An aspartate stands out among the serines and alanines of a broad β-sheet face on the target, a putative auto-transporter adhesin head GIN domain-containing protein from Sphingomonadaceae. The binder directed at this face is a nanobody. Nothing here is measured in a laboratory: the structures are computed, and each effect is judged from the predicted interface.

Target sequence: MRTLIVAIPFLFVTACSPSEAGSKPSGVSGARSFAVSGFDSVSLTGPDNVIVRVGGPPSVTATGDTGILARLTVEVVGNQLRIGRDKSSGLSWGGSKGAATVTVALPAIKAASVAGSGDMDIDAVTGASFDGSIAGSGGLNIRQIKADVLSLDVAGSGDAKLAGTAGRAQYSIAGSGGIDAGTLTAGDADISVAGSGGVTAGATGHASVSIVGSGDVEIIGGAKCSVSKIGSGDVTCTR

Starting nanobody: DVQLQASGGGSVQAGGSLRLSCVASQNISDFFILGWYRQVPGSQRERVALIMGGGIKYAGSVEGRFTISRDNAKNSIYLQMNNLKPEDSAVYYCRALEDGDYWGQGTQVTVSS

Structure prediction before any mutation:
Amino acid sequence: MRTLIVAIPFLFVTACSPSEAGSKPSGVSGARSFAVSGFDSVSLTGPDNVIVRVGGPPSVTATGDTGILARLTVEVVGNQLRIGRDKSSGLSWGGSKGAATVTVALPAIKAASVAGSGDMDIDAVTGASFDGSIAGSGGLNIRQIKADVLSLDVAGSGDAKLAGTAGRAQYSIAGSGGIDAGTLTAGDADISVAGSGGVTAGATGHASVSIVGSGDVEIIGGAKCSVSKIGSGDVTCTR
Amino acid sequence: DVQLQASGGGSVQAGGSLRLSCVASQNISDFFILGWYRQVPGSQRERVALIMGGGIKYAGSVEGRFTISRDNAKNSIYLQMNNLKPEDSAVYYCRALEDGDYWGQGTQVTVSS
């Protein structure tokens, strides 16, 4: 008579107090190395800077303030190298911030994206195609391109600078950002601007230009231009 | 991180239709670029259709046949594919770009003659 009930009260709830929000600079410079490989594209999120060196074995290193370096995240998802910061460090004090510089080496690059306010610099692109994207206010600089097909999309206020050659170039802007490709010679170009942003492009064959808004497009290099525009934007095609 | 789940692929005869869906794990109303891409094994991924700043851009090979759309209440983007051709066979990936560059896992589309 009487069932023995062994009640084990297992209530260990320890609420972790929030630690300091956001990343705080330490004032000490340092470096980190990341053991990653198997990527052919690079994505930058946030305010840090990326330097890409194409043509060597995979390598990822970062330099900067050790407090900022501690918050960097570097991972490969699919074939994409993703560079960003820990989500918990995304909470900001609203004060001054440093940026880390991440140097990436890889044999060849097929795509790059910049999301946020950081900048990416790529020394060379050689291959069948390249796809670049900017979302936000950051920048993408590609010092030398040799590609059959080049695409670049800018959504927001960021800027891109491109140089080299392409068989076909496709440029799209949504917003106020810009594409400076005046030192890139394309065979054919397809250019779309929605908003107030501007494009300078080189083309020798045909250029198709579509504008909605007040943005300006300049085509140099002697291409035959086809233009469709709604709004007050200008298209100039020169030799 | 935003998770994207693509679905709606399958096998269809040439001339048929499919509707692809991509559900995001969070609100997508502020994303700068939403789109669909496709890849044939051994080739590079190509753009198919993008939503950028309220505008839409299609690849020339699909213009007039494919329609991209979004439903912000369901955190979803769609690709309606009509008059499918064997060369449309590929793995289709959805993408969302704002404060990060997010990709779905892909859904296979196979179009037979």

Numbering runs sequentially along each chain and follows no antibody scheme. All changes are in the binder, and each mutant is built from and compared with the reference, the best design up to that point.

Q: What does E98G, in CDR3, do?

A: It is predicted to improve binding, and the mutant becomes the reference. The glutamate only grazes target A115, G116 and A135, and the glycine keeps a faint contact with target A115. The gain may come from removing a charge that these small, uncharged residues cannot pair with, or from giving the loop more freedom.

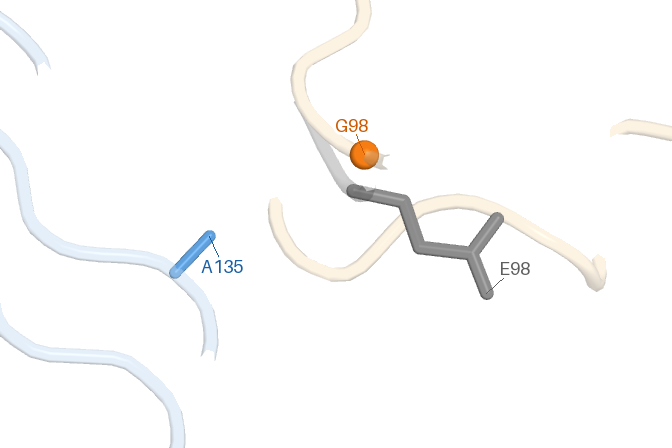
E98G beside target A135, with the old side chain in gray, the new residue in orange and the target in blue. The close-ups each come from a single predicted structure, whose polar contacts are dashed; the discussion ignores those that don't recur across predictions.

Q: How does the CDR3 pair L97A/D101N fare?

A: It is predicted to be severely damaging and is discarded. In the reference, L97 rests against target A135, while D101 hydrogen-bonds to target Q80 and S113. The mutant cannot be placed reliably on the target. Losing either the nonpolar bulk or the negative charge could be responsible.

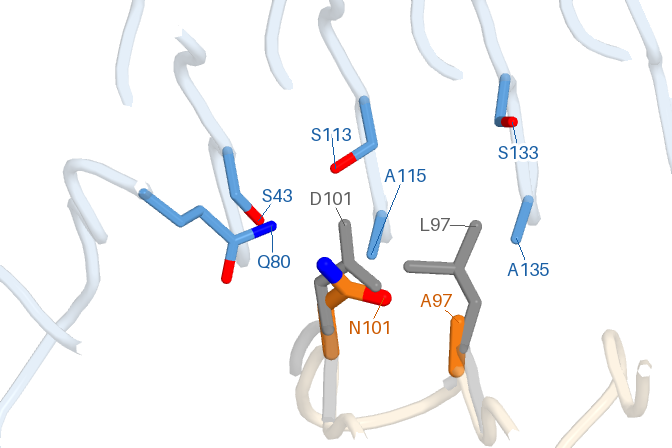
L97A/D101N with target S43, Q80, S113, A115, S133 and A135.

Q: What follows from G55I/Y102L, in CDR2 and CDR3?

A: The mutant is a much better predicted binder, and both changes are carried forward. G55 has no lasting contact, whereas isoleucine lies against target S192 and A194. Y102 only skims target R82 and K87, and leucine there makes no consistent contact. Elsewhere, binder R47 gains a hydrogen bond to target Q170. Covering small residues with a branched nonpolar side chain at 55 is the likelier explanation, although neither change is tested alone.

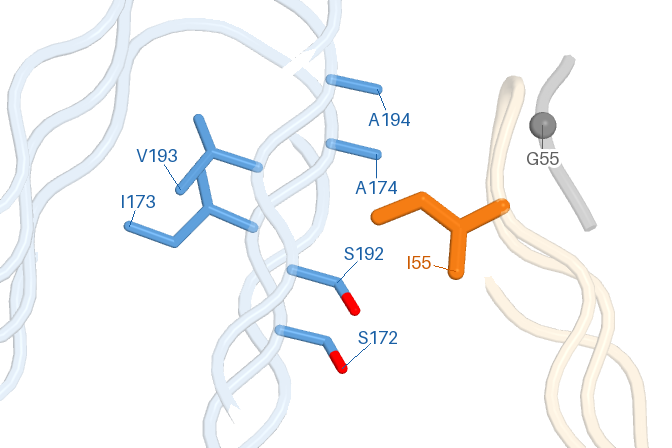
G55I with target S172, I173, A174, S192, V193 and A194.

Q: What is the effect of L50R, in CDR2?

A: It is predicted to impair binding greatly, so leucine stays. L50 lightly brushes target D153, which makes an arginine look attractive, yet the mutant has no dependable binding position. Binder R47 already pairs with that aspartate, so a second long, positive side chain may simply crowd the area.

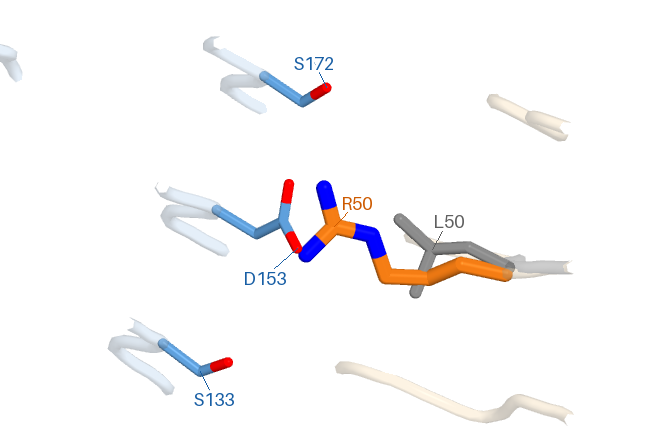
L50R with target S133, D153 and S172.

Q: How does D101Q compare with the reference?

A: It is a poorer predicted binder and is set aside. The aspartate hydrogen-bonds to target Q80 and S113, while the glutamine bonds to target S133 instead. In the binder's framework, Q44 loses its contact with target K110, and R47 its bond to target Q170. A carboxylate may be better than a neutral amide at holding this part of CDR3 against its polar partners.

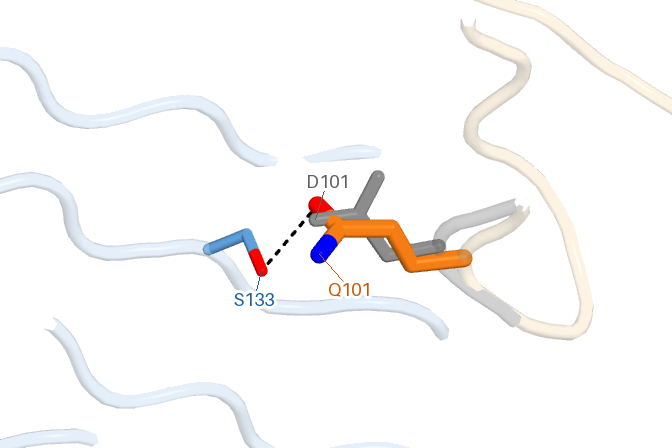
D101Q with target S133.

Q: What happens with L97F/G98L?

A: The pair is predicted to impair binding and is not kept. L97 covers target S113, S133 and A135, and phenylalanine extends that coverage to target V114, A115 and I134. Position 98 stays in only glancing contact, but binder F32 loses its packing against target A135. The added bulk may unsettle neighboring side chains, so touching more residues need not mean a better fit.

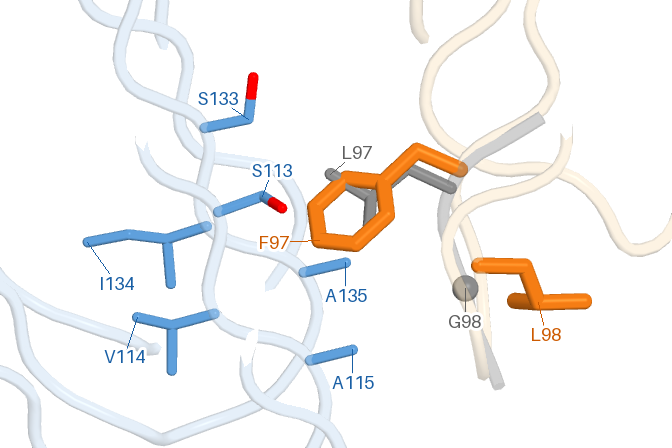
L97F/G98L with target S113 to A115 and S133 to A135.

Q: And with L97T/L102I?

A: This mutant is a poorer predicted binder, leaving the reference unchanged. Threonine scarcely reaches target S133 and A135, and I102 merely grazes target R82. Binder Q44 also loses its contact with target K110 and its bond to the backbone of target S129. The shorter, more polar residue at 97 probably covers its patch less well, though the second change may contribute.

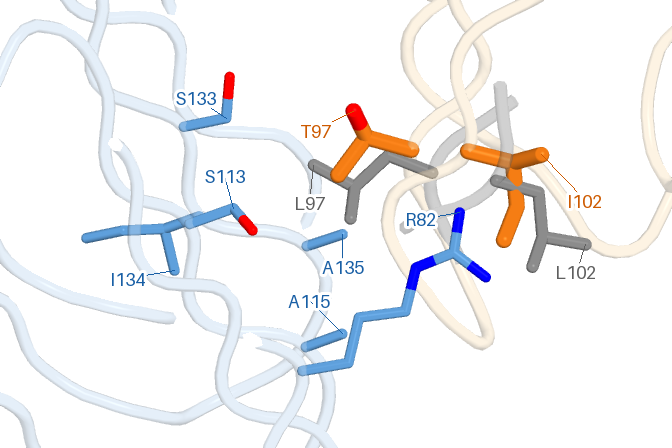
L97T/L102I with target R82, S113, A115, S133, I134 and A135.

Q: What does R95S do at the base of CDR3?

A: It is predicted to be highly damaging, and arginine is retained. R95 hydrogen-bonds to target S133, and with serine no convincing complex emerges. Serine is presumably too short to make that bond, although one lost bond may not explain so large an effect.

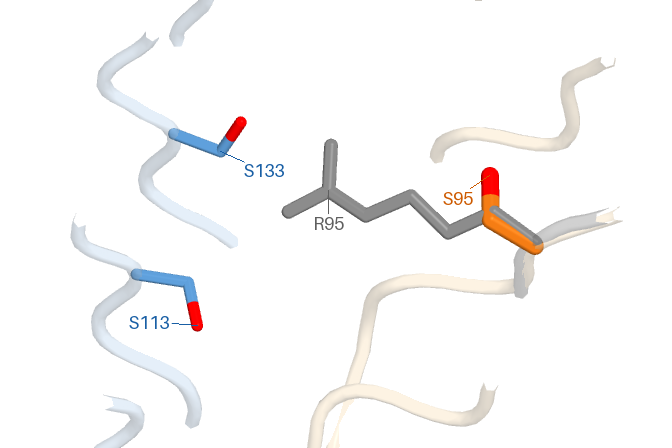
R95S with target S113 and S133.

Q: How does S29F/K57R, in CDR1 and CDR2, turn out?

A: It is predicted to be tolerated, with no clear gain, so the reference stands. Position 29 has no stable target contact either way. Arginine keeps the lysine's salt bridge to target D190 and hydrogen bond to target S192, and adds bonds to target I191, S208 and S210. However, the binder shifts, and its R47 trades target D153 for target D190. The gains and losses may cancel.

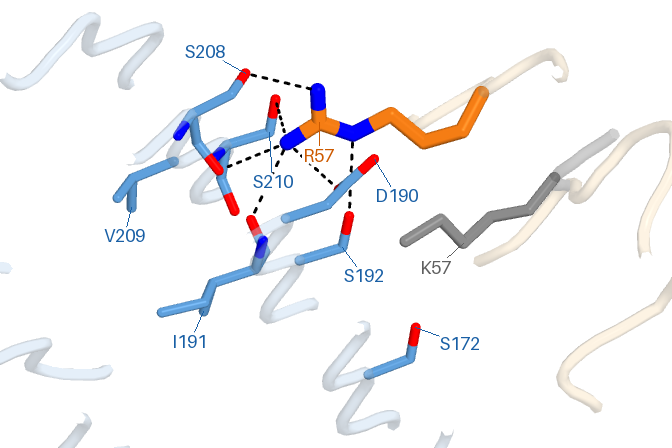
K57R with target S172, D190 to S192 and S208 to S210.

Q: What comes of L97W alone?

A: It is predicted to impair binding sharply and is dropped. Leucine fits against target S113, S133 and A135, but the tryptophan mutant finds no reliable placement. The large, rigid indole probably lacks room between the loop and the sheet.

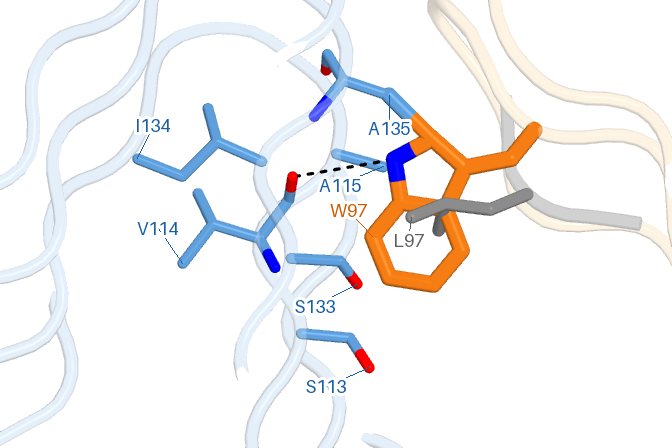
L97W with target S113 to A115 and S133 to A135.

Q: What about S29E?

A: It is predicted to be neutral and is not adopted. Neither serine nor glutamate engages the target consistently, which suggests that this CDR1 position lies outside the working interface.

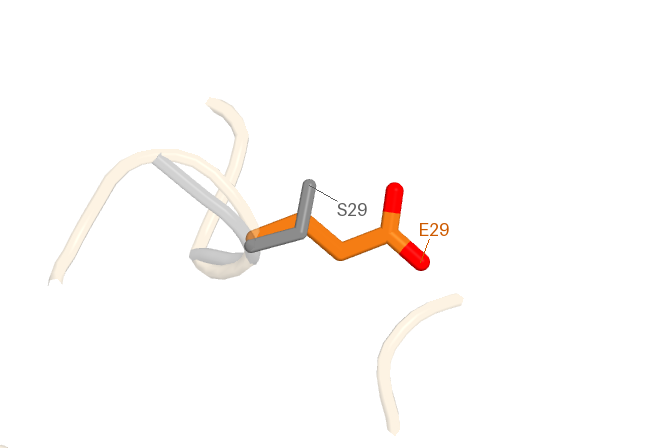
S29E, with no target residue near enough to draw.

Q: What is the result of L50I/L97E?

A: The mutant is a far poorer predicted binder and is discarded. It gives no trustworthy complex in which to read new contacts. Glutamate at 97 would put a charge against target S113, S133 and A135, none of which can neutralize it. That is a plausible cause, but the altered branching at 50, near target D153, cannot be excluded.

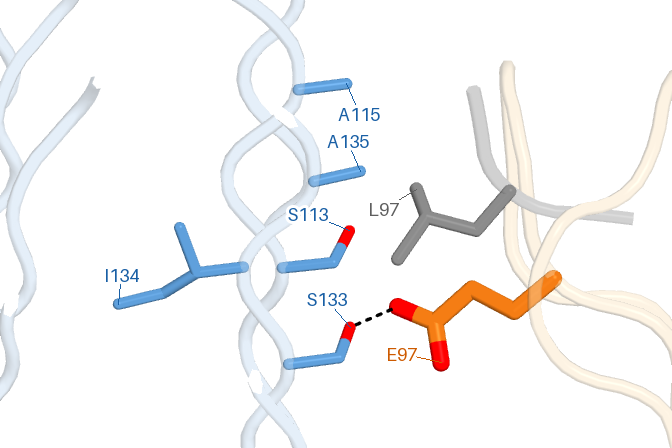
L97E with target S113, A115, S133, I134 and A135.

Q: How does K57R/D101E perform?

A: It is predicted to be advantageous and becomes the reference. R57 keeps the salt bridge to target D190. In place of the lysine's bond to target S192, it lies against target Q170 and hydrogen-bonds to target S172 and the backbone of target Y171 and D190. E101 keeps the bonds to target Q80 and S113 and also reaches target S43. Both changes preserve charge while extending reach, and either or both may supply the gain.

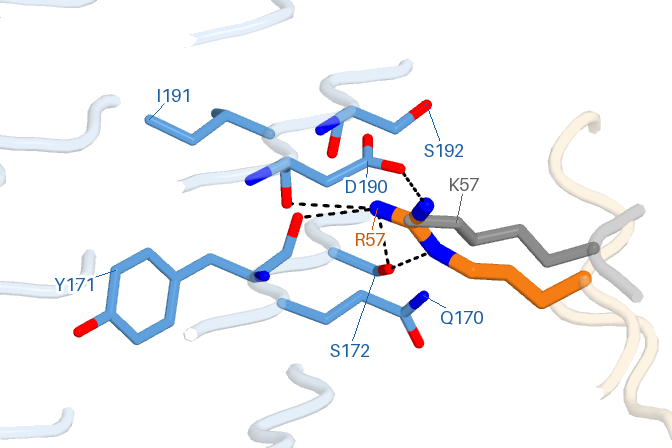
K57R with target Q170 to S172 and D190 to S192.

Q: What does F32Y/R57H, in CDR1 and CDR2, do?

A: It is predicted to be very damaging, and neither change is kept. Histidine, shorter and mostly uncharged, reduces the arginine's network to hydrogen bonding with target D190. F32 rests on target A135, whereas tyrosine sits over target A155, G156 and A174. The binder shifts as well, so the loss could stem from either position.

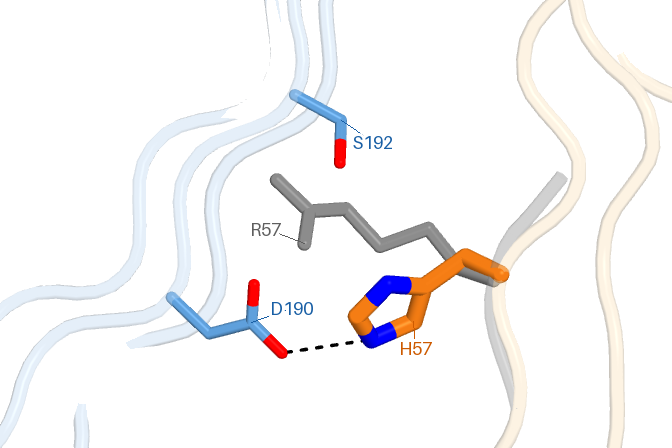
R57H with target D190 and S192.

Q: What happens with I55T/G100S, in CDR2 and CDR3?

A: The mutant is a much poorer predicted binder and is not taken forward. I55 spreads over target S172, S192, V193 and A194, while threonine only brushes target S192 and A194. Position 100 skims target T45 and A115 before and after. Lost packing at 55 is the more evident explanation, though serine at 100 could also restrict the loop's backbone.

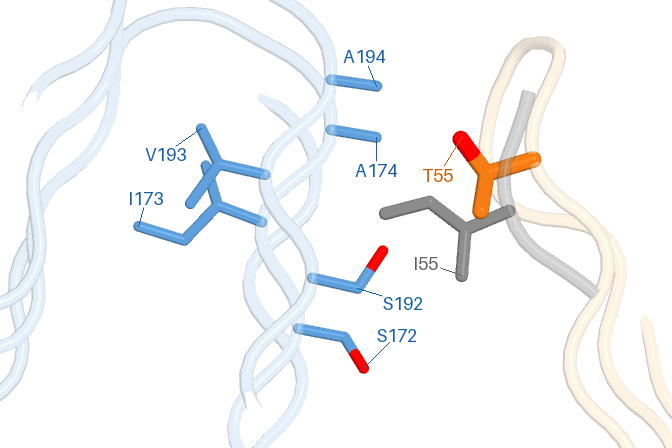
I55T with target S172 to A174 and S192 to A194.

The best design overall carries G55I/K57R/E98G/D101E/Y102L. It is a far better predicted binder than the start, with a confidently modelled interface.

Final sequence: DVQLQASGGGSVQAGGSLRLSCVASQNISDFFILGWYRQVPGSQRERVALIMGGIIRYAGSVEGRFTISRDNAKNSIYLQMNNLKPEDSAVYYCRALGDGELWGQGTQVTVSS

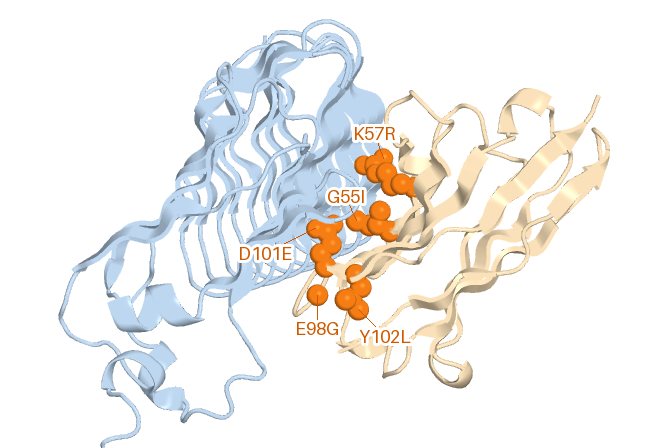
The final complex, with the target in pale blue, the binder in pale orange and side chains that differ from the start as orange spheres.

For this target, the predictions favor nonpolar side chains laid over the sheet's small residues. Binder L97 covers target S113, S133 and A135, and binder I55 covers the patch around target S192 and A194; medium-sized aliphatic residues appear to suit both places. Binder F32, I33 and M52 complete the packing around target A135, A155 and A174.

They also favor long, charged side chains that reach polar partners: binder R47 to target D153, R57 to target D190, R95 to target S133, and a carboxylate at 101 to target Q80 and S113. Glycine is preferred to glutamate at binder position 98, while 29 seems indifferent. The predictions argue against tryptophan at 97, arginine at 50, serine at 95 and glutamine at 101. Less certainly, because the changes come in pairs, they disfavor phenylalanine or small, polar or acidic residues at 97, threonine at 55 and histidine at 57.